A surface rich in glutamate, with a few greasy side chains set among the charges, asks two things of a binder at once. It must offer positive or hydrogen-bonding groups to the acids and nonpolar surface to the hydrophobic patches, without leaving either kind of group facing the wrong partner. Fungal cytochrome c oxidase subunit 6, a mitochondrial respiratory-chain protein, presents such a site, built mostly from helices. The binder was a nanobody, a single antibody domain that makes contact mainly through three loops, CDR1 to CDR3.

The structures below are modelled, and each ranking comes from an interface score given by a structure predictor, not from a laboratory measurement.

Target sequence: MSHSQDRNNFESFNEKYEKFFKNVEDLFELQRGLNNAFAYDFVPMPSVIEEALRAARRVNDFPTAVRIFEGIKHKVKNKKQYQQYLDELKSLREELGISLKEELM
Starting nanobody sequence: QVQLQESGGGLVQPGGSLRLSCAASGSTSPPYAMGWYRQVPGKERELVATIFRSNLALFADSARGRFTISRGNAKNTVYLQMNNLKPEDTAVYYCWSRLSPRSYERTWGQGTQVTVSS

Folding the sequences together gives this model.
């Protein structure tokens, strides 16, 4: 199948993983999906991150939610872009009760 | 429900610039995300750029460095500034919006033609 084109297409990547995380209900599948998504050169769009965070809440696994933010932090170009992601996701993070690693000490 | 009005397309010479505009109406709050796709006949639509309420801007590789995206003061309007245009940028450019991060659905504009030709 056309696997190499899908790996390099930012639109199809985000659509695929948004759908995946919206529907996942099992911790192991969630973690597998996160490993696969973060292996790409892309930084997932905030909408993909939102669905992953909701999935982490749905499976009741707080450490996974914290690690999602650490993953974004390592993939963005600079601190400004990371802050923009945090700003975009602030309302959701507050809704779900998620703390950042730096807030946990 | 959101309605999108696009403007700014047209004919331009190689090396020229165009600024596309798209205004969203019919909502009491700014869309979660707005952006642009483009489509050359016979090919799949290509995402060009997306901008979020926080002004986070994400670009496809084809647009990086030559295009910029911004939102107007009320955040219901998005602009795509296209510089150093090349014939391969010729396409129908579609504005799109996504009202909420909880909705899978996207609203599309009618498209505006950009033609780059000598």

Residues are numbered sequentially along each chain, not by an antibody scheme. In the starting model, binder R98 in CDR3 formed a salt bridge with target E18 and a hydrogen bond with S47. In CDR2, F52 lay against target M45, P46 and E88, L58 against F10 and M45, and L56 against P46, Q81, Q84 and Y85. S54, also in CDR2, hydrogen-bonded with Q84 and E88. The parent at each step is the best design so far.

## Step 1: R53I, R98L, P101K

The substitutions R53I in CDR2 and R98L and P101K in CDR3 were made together, and the variant ranked far worse than the parent. The parent stayed in place. R98 had held target E18 and S47, P101 had rested on E50, and R53 had only grazed E88. The variant had no dependable placement, so its new contacts can't be read. Leucine can't form a salt bridge, which may have contributed, but the three changes can't be separated.

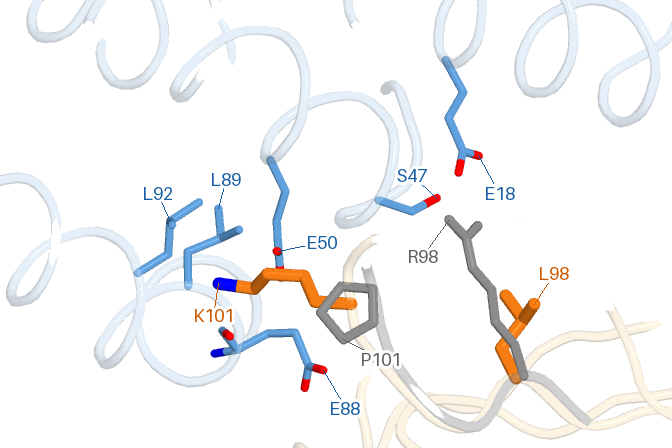
R98L and P101K laid onto the earlier pose, with old side chains in gray, new ones in orange and target residues including E18, S47, E50 and E88 in blue. Each close-up shows one of several predicted models, with close polar atoms joined by dashes; only those that persist from model to model count as bonds in the text.

## Step 2: P31L, R106S

With P31L in CDR1 and R106S in CDR3, the design came out ahead in the prediction and became the new parent. Residue 31 had no steady target contact before or after. At 106, arginine had brushed target E11, while serine hydrogen-bonded with it. Elsewhere, binder Y32 reached M45, the backbone of A57 hydrogen-bonded with Q81, and R64 lay against K77. The small polar serine may have suited E11, though the pair doesn't show which substitution mattered.

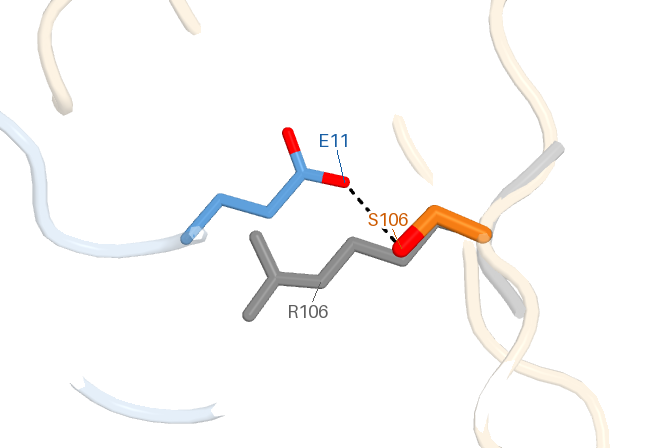
R106S beside target E11, with the old binder laid onto the new pose.

## Step 3: A57L, R98H

A57L in CDR2 and R98H in CDR3 were combined, and predicted binding was far weaker. The parent was kept. Before the change, the backbone of A57 had hydrogen-bonded with target Q81, and R98 had paired with E18 and S47. The model found no reliable position for the variant. Histidine is shorter than arginine and less dependably charged, so a weaker hold on E18 is a plausible part of the loss.

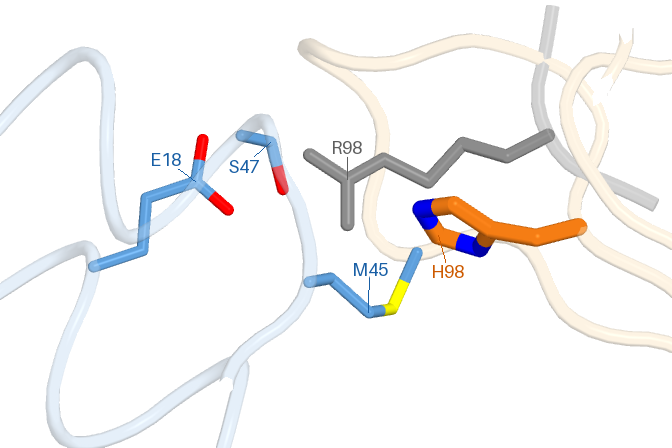
R98H near target residues E18, M45 and S47.

## Step 4: A57K, S106F

The pair A57K in CDR2 and S106F in CDR3 was predicted to bind far more weakly than the parent, which remained unchanged. S106 had hydrogen-bonded with target E11, and the backbone of A57 with Q81. Neither new side chain could be placed with confidence. Phenylalanine can't replace serine's hydrogen bond to an acid, which may be one reason; the part played by A57K is unknown.

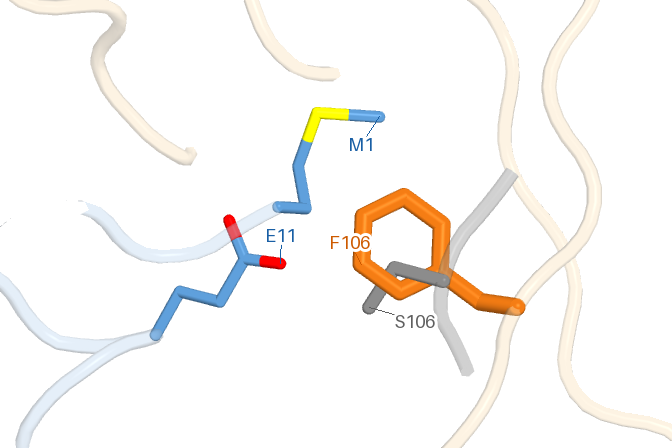
S106F near target residues M1 and E11.

## Step 5: F52G, L56M, L58N

Three CDR2 substitutions, F52G, L56M and L58N, together ranked far worse, and the parent was retained. F52 had covered target M45 and P46, L56 had touched P46, Q81, Q84 and Y85, and L58 had met F10 and Y85. No trustworthy pose emerged for the variant. Glycine has no side chain to bury and asparagine is polar, so the loss of nonpolar surface probably hurt, but the shares can't be divided.

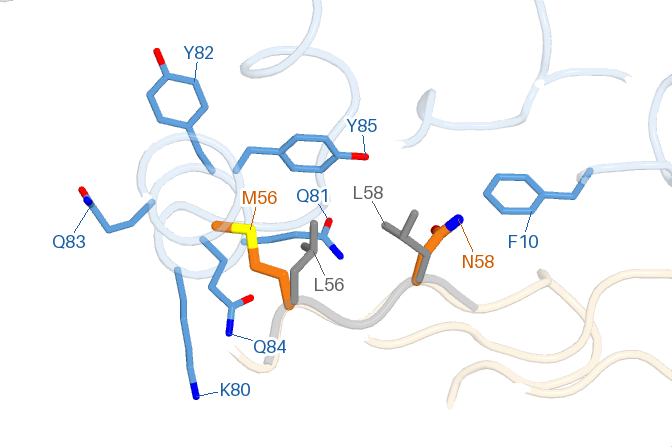
L56M and L58N laid onto the earlier pose, near target residues including F10, Q81, Q84 and Y85.

## Step 6: F52W, N55G, S106R

F52W and N55G in CDR2, together with S106R in CDR3, were predicted to boost binding by a large margin, and this design became the parent. W52 kept target M45 and P46 and added E88. G55 kept the backbone hydrogen bond to Q84 that N55 had made. R106 lost the serine's bond to E11 and had no steady contact. The pose shifted: L47 gained contacts with N8 and E11, while Y32 lost its contacts with M45 and S47. Tryptophan's larger aromatic surface may have helped, but none of the three was tested alone.

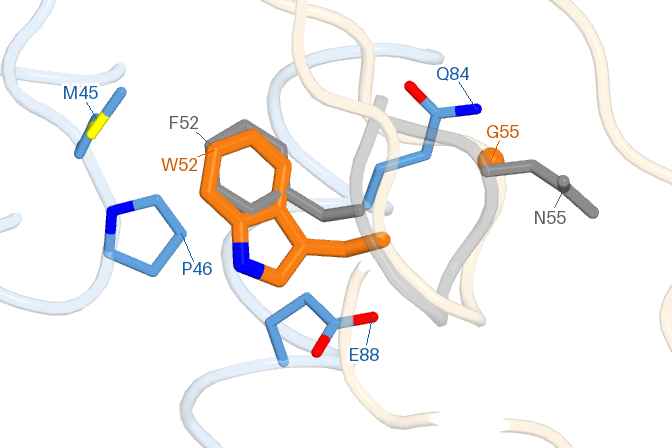
F52W and N55G with target residues M45, P46, Q84 and E88.

## Step 7: S54T

S54T, a single substitution in CDR2, came out far behind in the prediction, so the parent carried on. S54 had hydrogen-bonded with target Q84 and E88 through both its backbone and its side chain. The threonine variant had no settled pose. Threonine keeps the hydroxyl group and adds only a methyl, so the contacts leave this large drop unexplained.

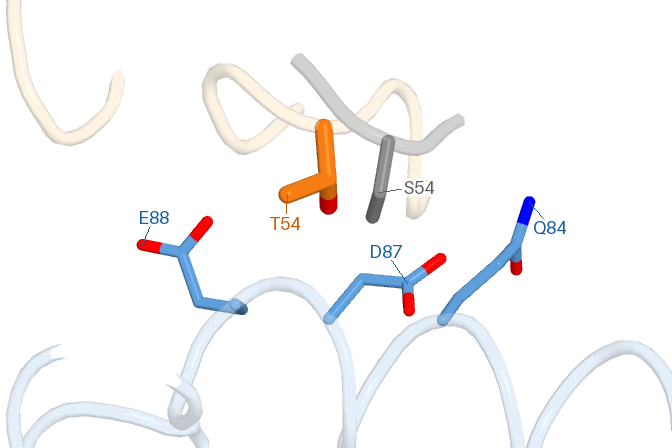
S54T with target residues Q84, D87 and E88.

## Step 8: G55Y, L56M, R102L

G55Y and L56M in CDR2 were joined by R102L in CDR3, and the result ranked far worse than the parent, which stayed. The backbone of G55 had hydrogen-bonded with target Q84, L56 had lain against P46, Q81, Q84 and Y85, and R102 had formed a salt bridge with E50 while sitting near the like-charged R54. The variant could not be placed reliably. Leucine can't supply the lost charge pairing with E50, one possible factor among three.

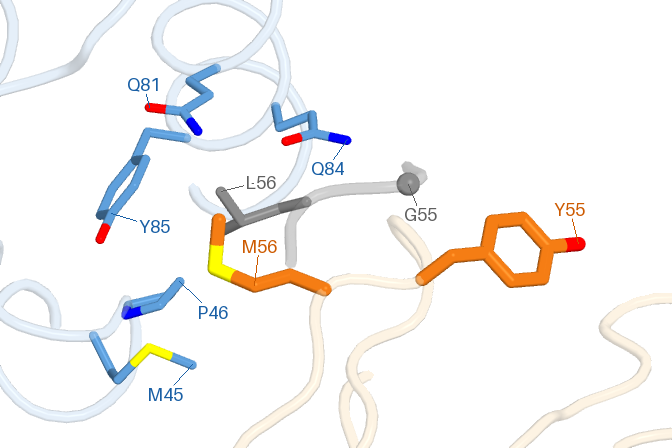
L56M and G55Y with target residues M45, P46, Q81, Q84 and Y85.

## Step 9: L58N

L58N was made alone in CDR2, and predicted binding was far weaker; the parent was unchanged. L58 had packed against target F10 and M45, and the asparagine variant had no dependable pose. Here the effect belongs to one residue. A polar amide is probably a poor replacement for leucine between two nonpolar side chains.

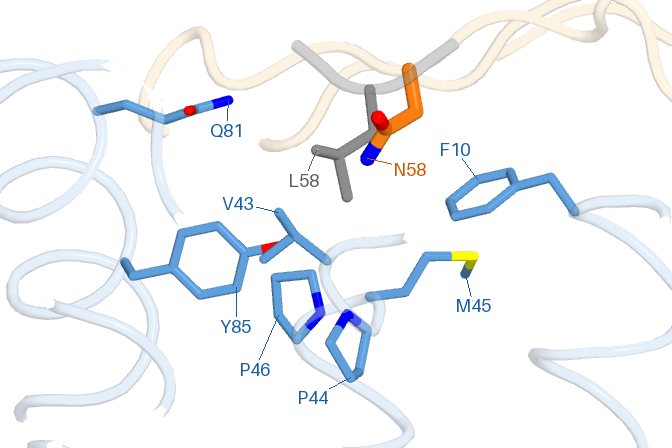
L58N with target residues including F10, M45, P46 and Y85.

## Step 10: L58F

L58F, another single CDR2 substitution, was predicted to bind more tightly and became the parent. F58 kept contact with target F10 and exchanged M45 for F42. As the pose shifted, Y32 regained hydrogen bonds with S47 and reached P46, while L47 lost its backbone bonds to N8 and E11 and S54 lost a backbone bond to Q84. An aromatic ring facing two phenylalanines is a likely reason for the gain.

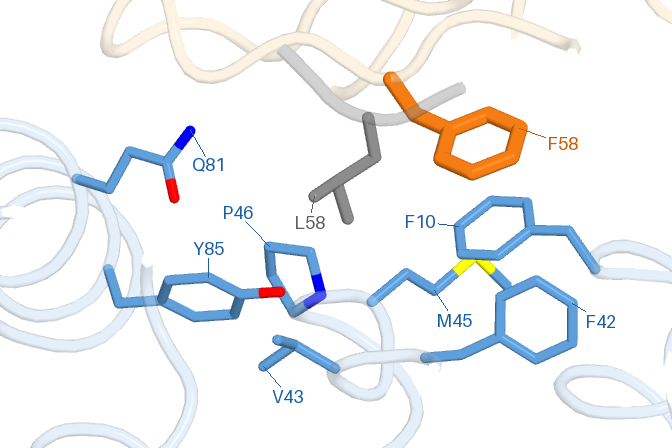
L58F with target residues including F10, F42, M45 and Y85.

## Step 11: F58G, P101L, R106Y

F58G in CDR2 was combined with P101L and R106Y in CDR3, and the variant was predicted to bind far more weakly. The parent held. F58 had met target F10 and F42, P101 had touched S47 and E50, and R106 had by then formed a salt bridge with E11. None of the replacements had a reliable position. Glycine removes the whole aromatic side chain and tyrosine lacks arginine's charge, so either could have contributed.

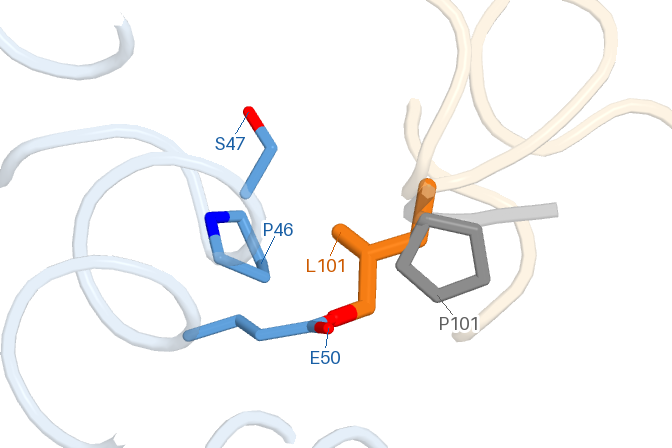
P101L with target residues P46, S47 and E50.

## Step 12: W52R, F58M, R98H

W52R and F58M in CDR2 and R98H in CDR3 went in together; the design ranked far worse, and the parent was kept. This time the binder was modelled in a different pose. R52 took over the salt bridge with target E18 and the hydrogen bond with S47 that R98 had made, while H98 lay against F10 and M45 and M58 against S47. Recovering the charge pairing didn't rescue the ranking, perhaps because two aromatic side chains had gone.

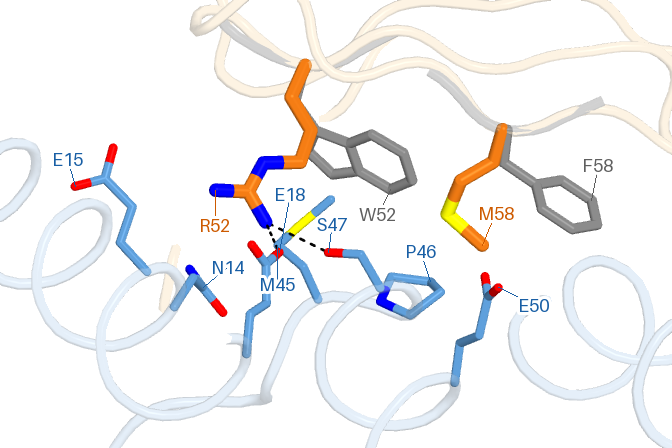
W52R and F58M near target residues including E18, M45, P46 and S47, with the old binder laid onto the new pose.

## Step 13: W52M, G55S

The CDR2 pair W52M and G55S was predicted to diminish binding by a large margin, leaving the parent as it was. M52 kept target P46 and E88 but lost F10 and M45. S55, like G55, made only slight contact with Q84. F58 gained M45, P46 and Y85, while Y32 lost P46 and one hydrogen bond to S47. Methionine is nonpolar but not aromatic, and that may be why it fell short of tryptophan.

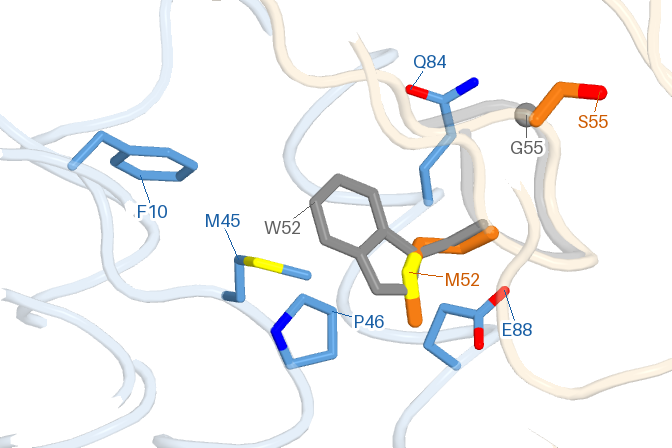
W52M and G55S with target residues F10, M45, P46, Q84 and E88.

## Step 14: W52H, R102E

W52H in CDR2 and R102E in CDR3 together came out far behind the parent, which was retained. H52 kept target M45, P46 and E88 but lost F10. R102 had sat against the like-charged R54; E102, despite its opposite charge, found no steady partner. The backbone of R53 also lost its hydrogen bond to E88. Histidine's smaller, more polar ring may cover this patch less well, but the pair leaves the cause open.

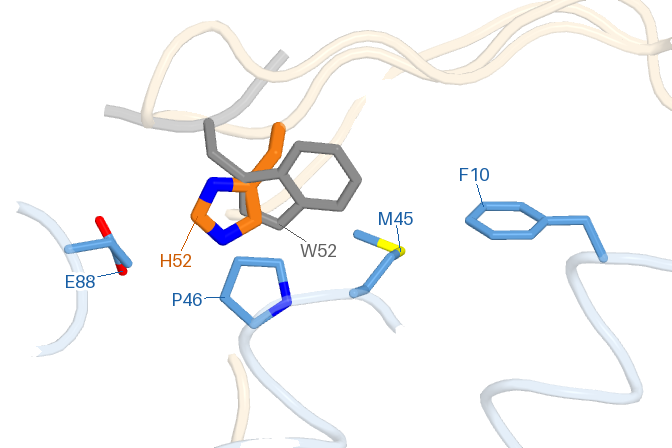
W52H with target residues F10, M45, P46 and E88.

## Step 15: Y32R, R53L

Y32R in CDR1 and R53L in CDR2 left predicted binding about level with the parent, and the parent was not replaced. R32 gave up Y32's contacts with target P46 and S47 for salt bridges with E50 and E88. L53 lost R53's salt bridge with E88 but kept the backbone hydrogen bond there. The charge gained at 32 may have offset the charge lost at 53.

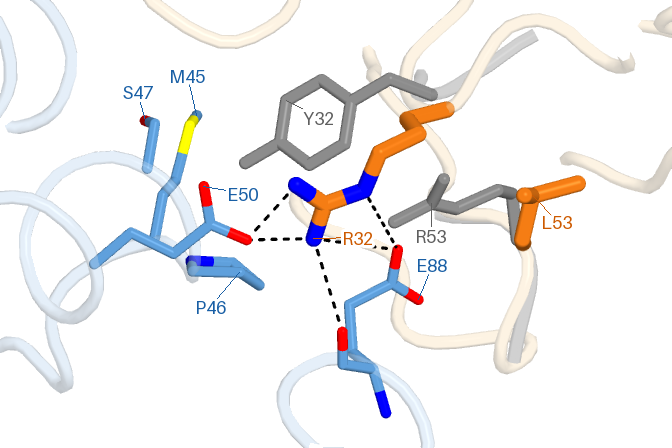
Y32R and R53L with target residues M45, P46, S47, E50 and E88.

## Step 16: P101K

P101K was made alone in CDR3, and it ranked far worse; the parent stayed. P101 had rested on target S47 and E50, and the lysine variant had no trustworthy placement. A positive charge near E50 might have been expected to help, so charge doesn't account for the result. Losing proline's rigidity is one possible reason.

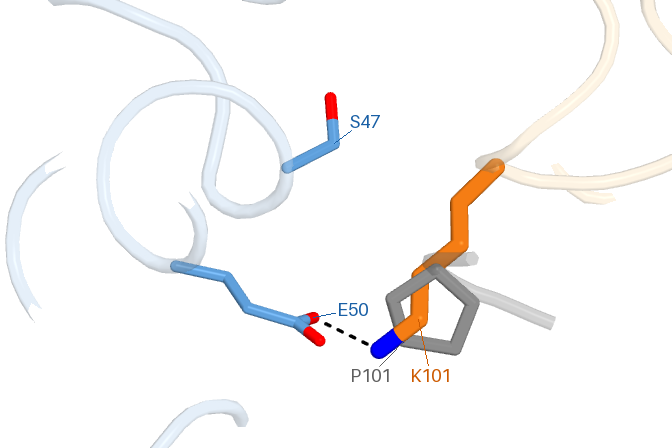
P101K with target residues S47 and E50.

## Step 17: P101L

With P101L as the only substitution, in CDR3, predicted binding was again far weaker, and the parent remained. L101 kept target S47 and E50 and even added E51. Other contacts suffered: Y32 lost P46 and a hydrogen bond to S47, and W52 lost F10. As leucine is nonpolar and still touched the same residues, the loss of proline's rigidity is again a possible explanation.

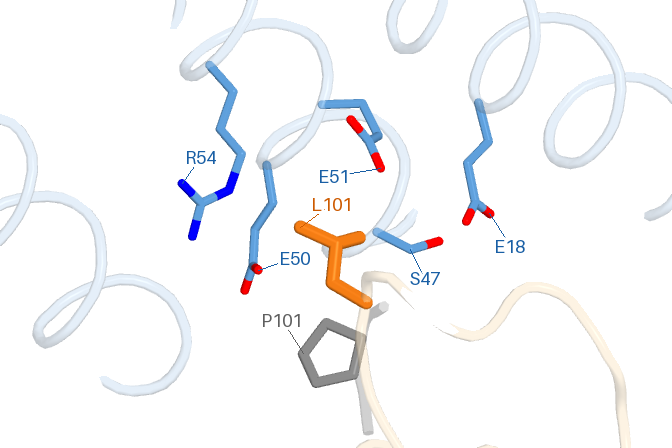
P101L with target residues E18, S47, E50, E51 and R54.

## Step 18: S54R

S54R, a lone CDR2 substitution, ranked worse than the parent, though not by the widest margin, and was not carried forward. R54 of the binder kept a backbone hydrogen bond to target E88 and touched D87, but the serine side chain's hydrogen bonds with Q84 and E88 were gone. Y32 also turned from S47 and P46 to E50. Arginine's charge near two acids apparently didn't make up for these losses.

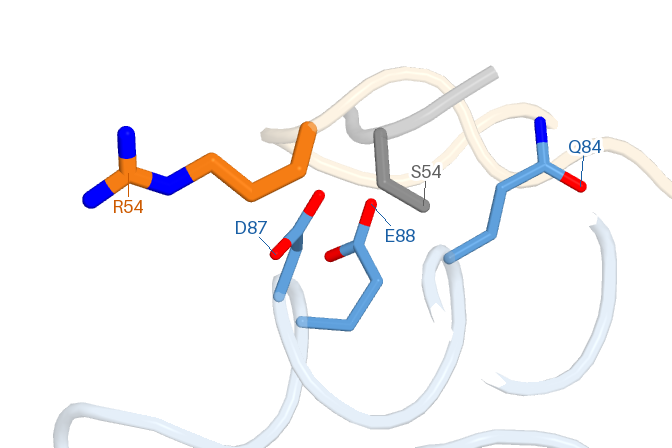
S54R with target residues Q84, D87 and E88.

## Step 19: G55L, F58I

G55L and F58I, both in CDR2, were predicted to bind far more weakly together, and the parent stood. G55 had barely met target Q84, while F58 had covered F10 and F42. The variant had no settled pose. Isoleucine is nonpolar but lacks an aromatic ring, which may matter beside two phenylalanines; the effect of G55L can't be separated.

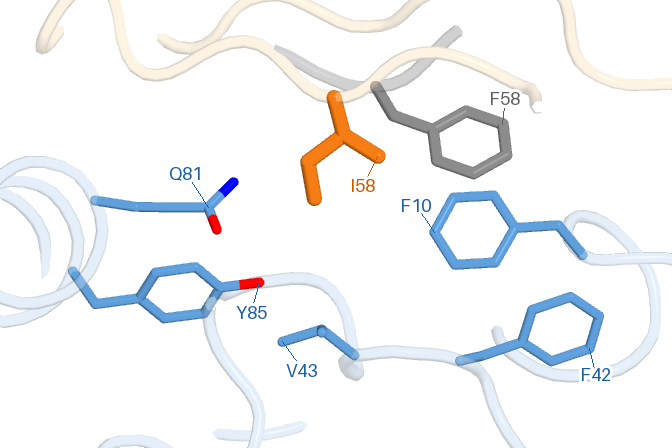
F58I with target residues F10, F42, V43, Q81 and Y85.

## The final design and its lessons

The best design overall was the one formed at step 10, predicted to bind far more tightly than the start. It differs by P31L, F52W, N55G and L58F; residue 106 had returned to arginine.

Final nanobody sequence: QVQLQESGGGLVQPGGSLRLSCAASGSTSPLYAMGWYRQVPGKERELVATIWRSGLAFFADSARGRFTISRGNAKNTVYLQMNNLKPEDTAVYYCWSRLSPRSYERTWGQGTQVTVSS

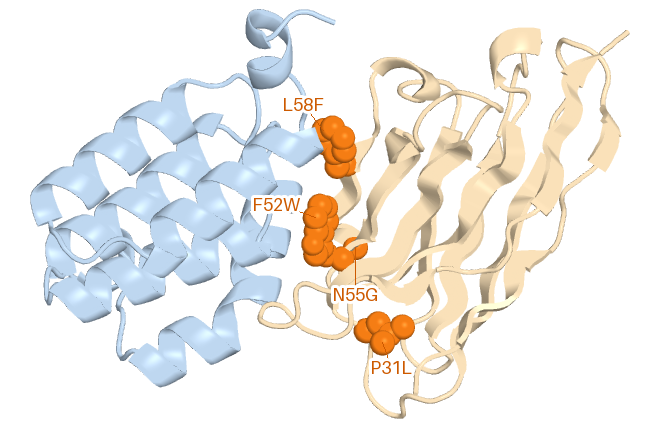
The whole modelled complex, with the target in pale blue, the binder in pale orange and the side chains that differ from the start as orange spheres.

The predictions favor a broad aromatic side chain at binder position 52, over target F10, M45, P46 and E88. Tryptophan arrived in a winning combination, and glycine, arginine, methionine and histidine all appeared in losing ones, so its own share is unproven. The evidence at 58 is firmer: alone, phenylalanine improved on leucine and asparagine was far worse. Facing F10 and F42, this position favors a nonpolar, preferably aromatic side chain.

The acidic residues call for well-placed polar groups. Keeping R98 by E18 and S47 is the cautious choice, since leucine and histidine there appeared only in losing combinations. S54 is best left alone, as both single replacements lost ground. At 106, serine and arginine each appeared in improved designs, while phenylalanine and tyrosine appeared only in losing sets. Positions 32 and 53 seem more flexible, at least when changed together.

P101 should also stay, because lysine and leucine each failed alone. Above all, the predictions warn against polar or missing side chains in the hydrophobic patch, and against assuming that an added positive charge near a glutamate will help.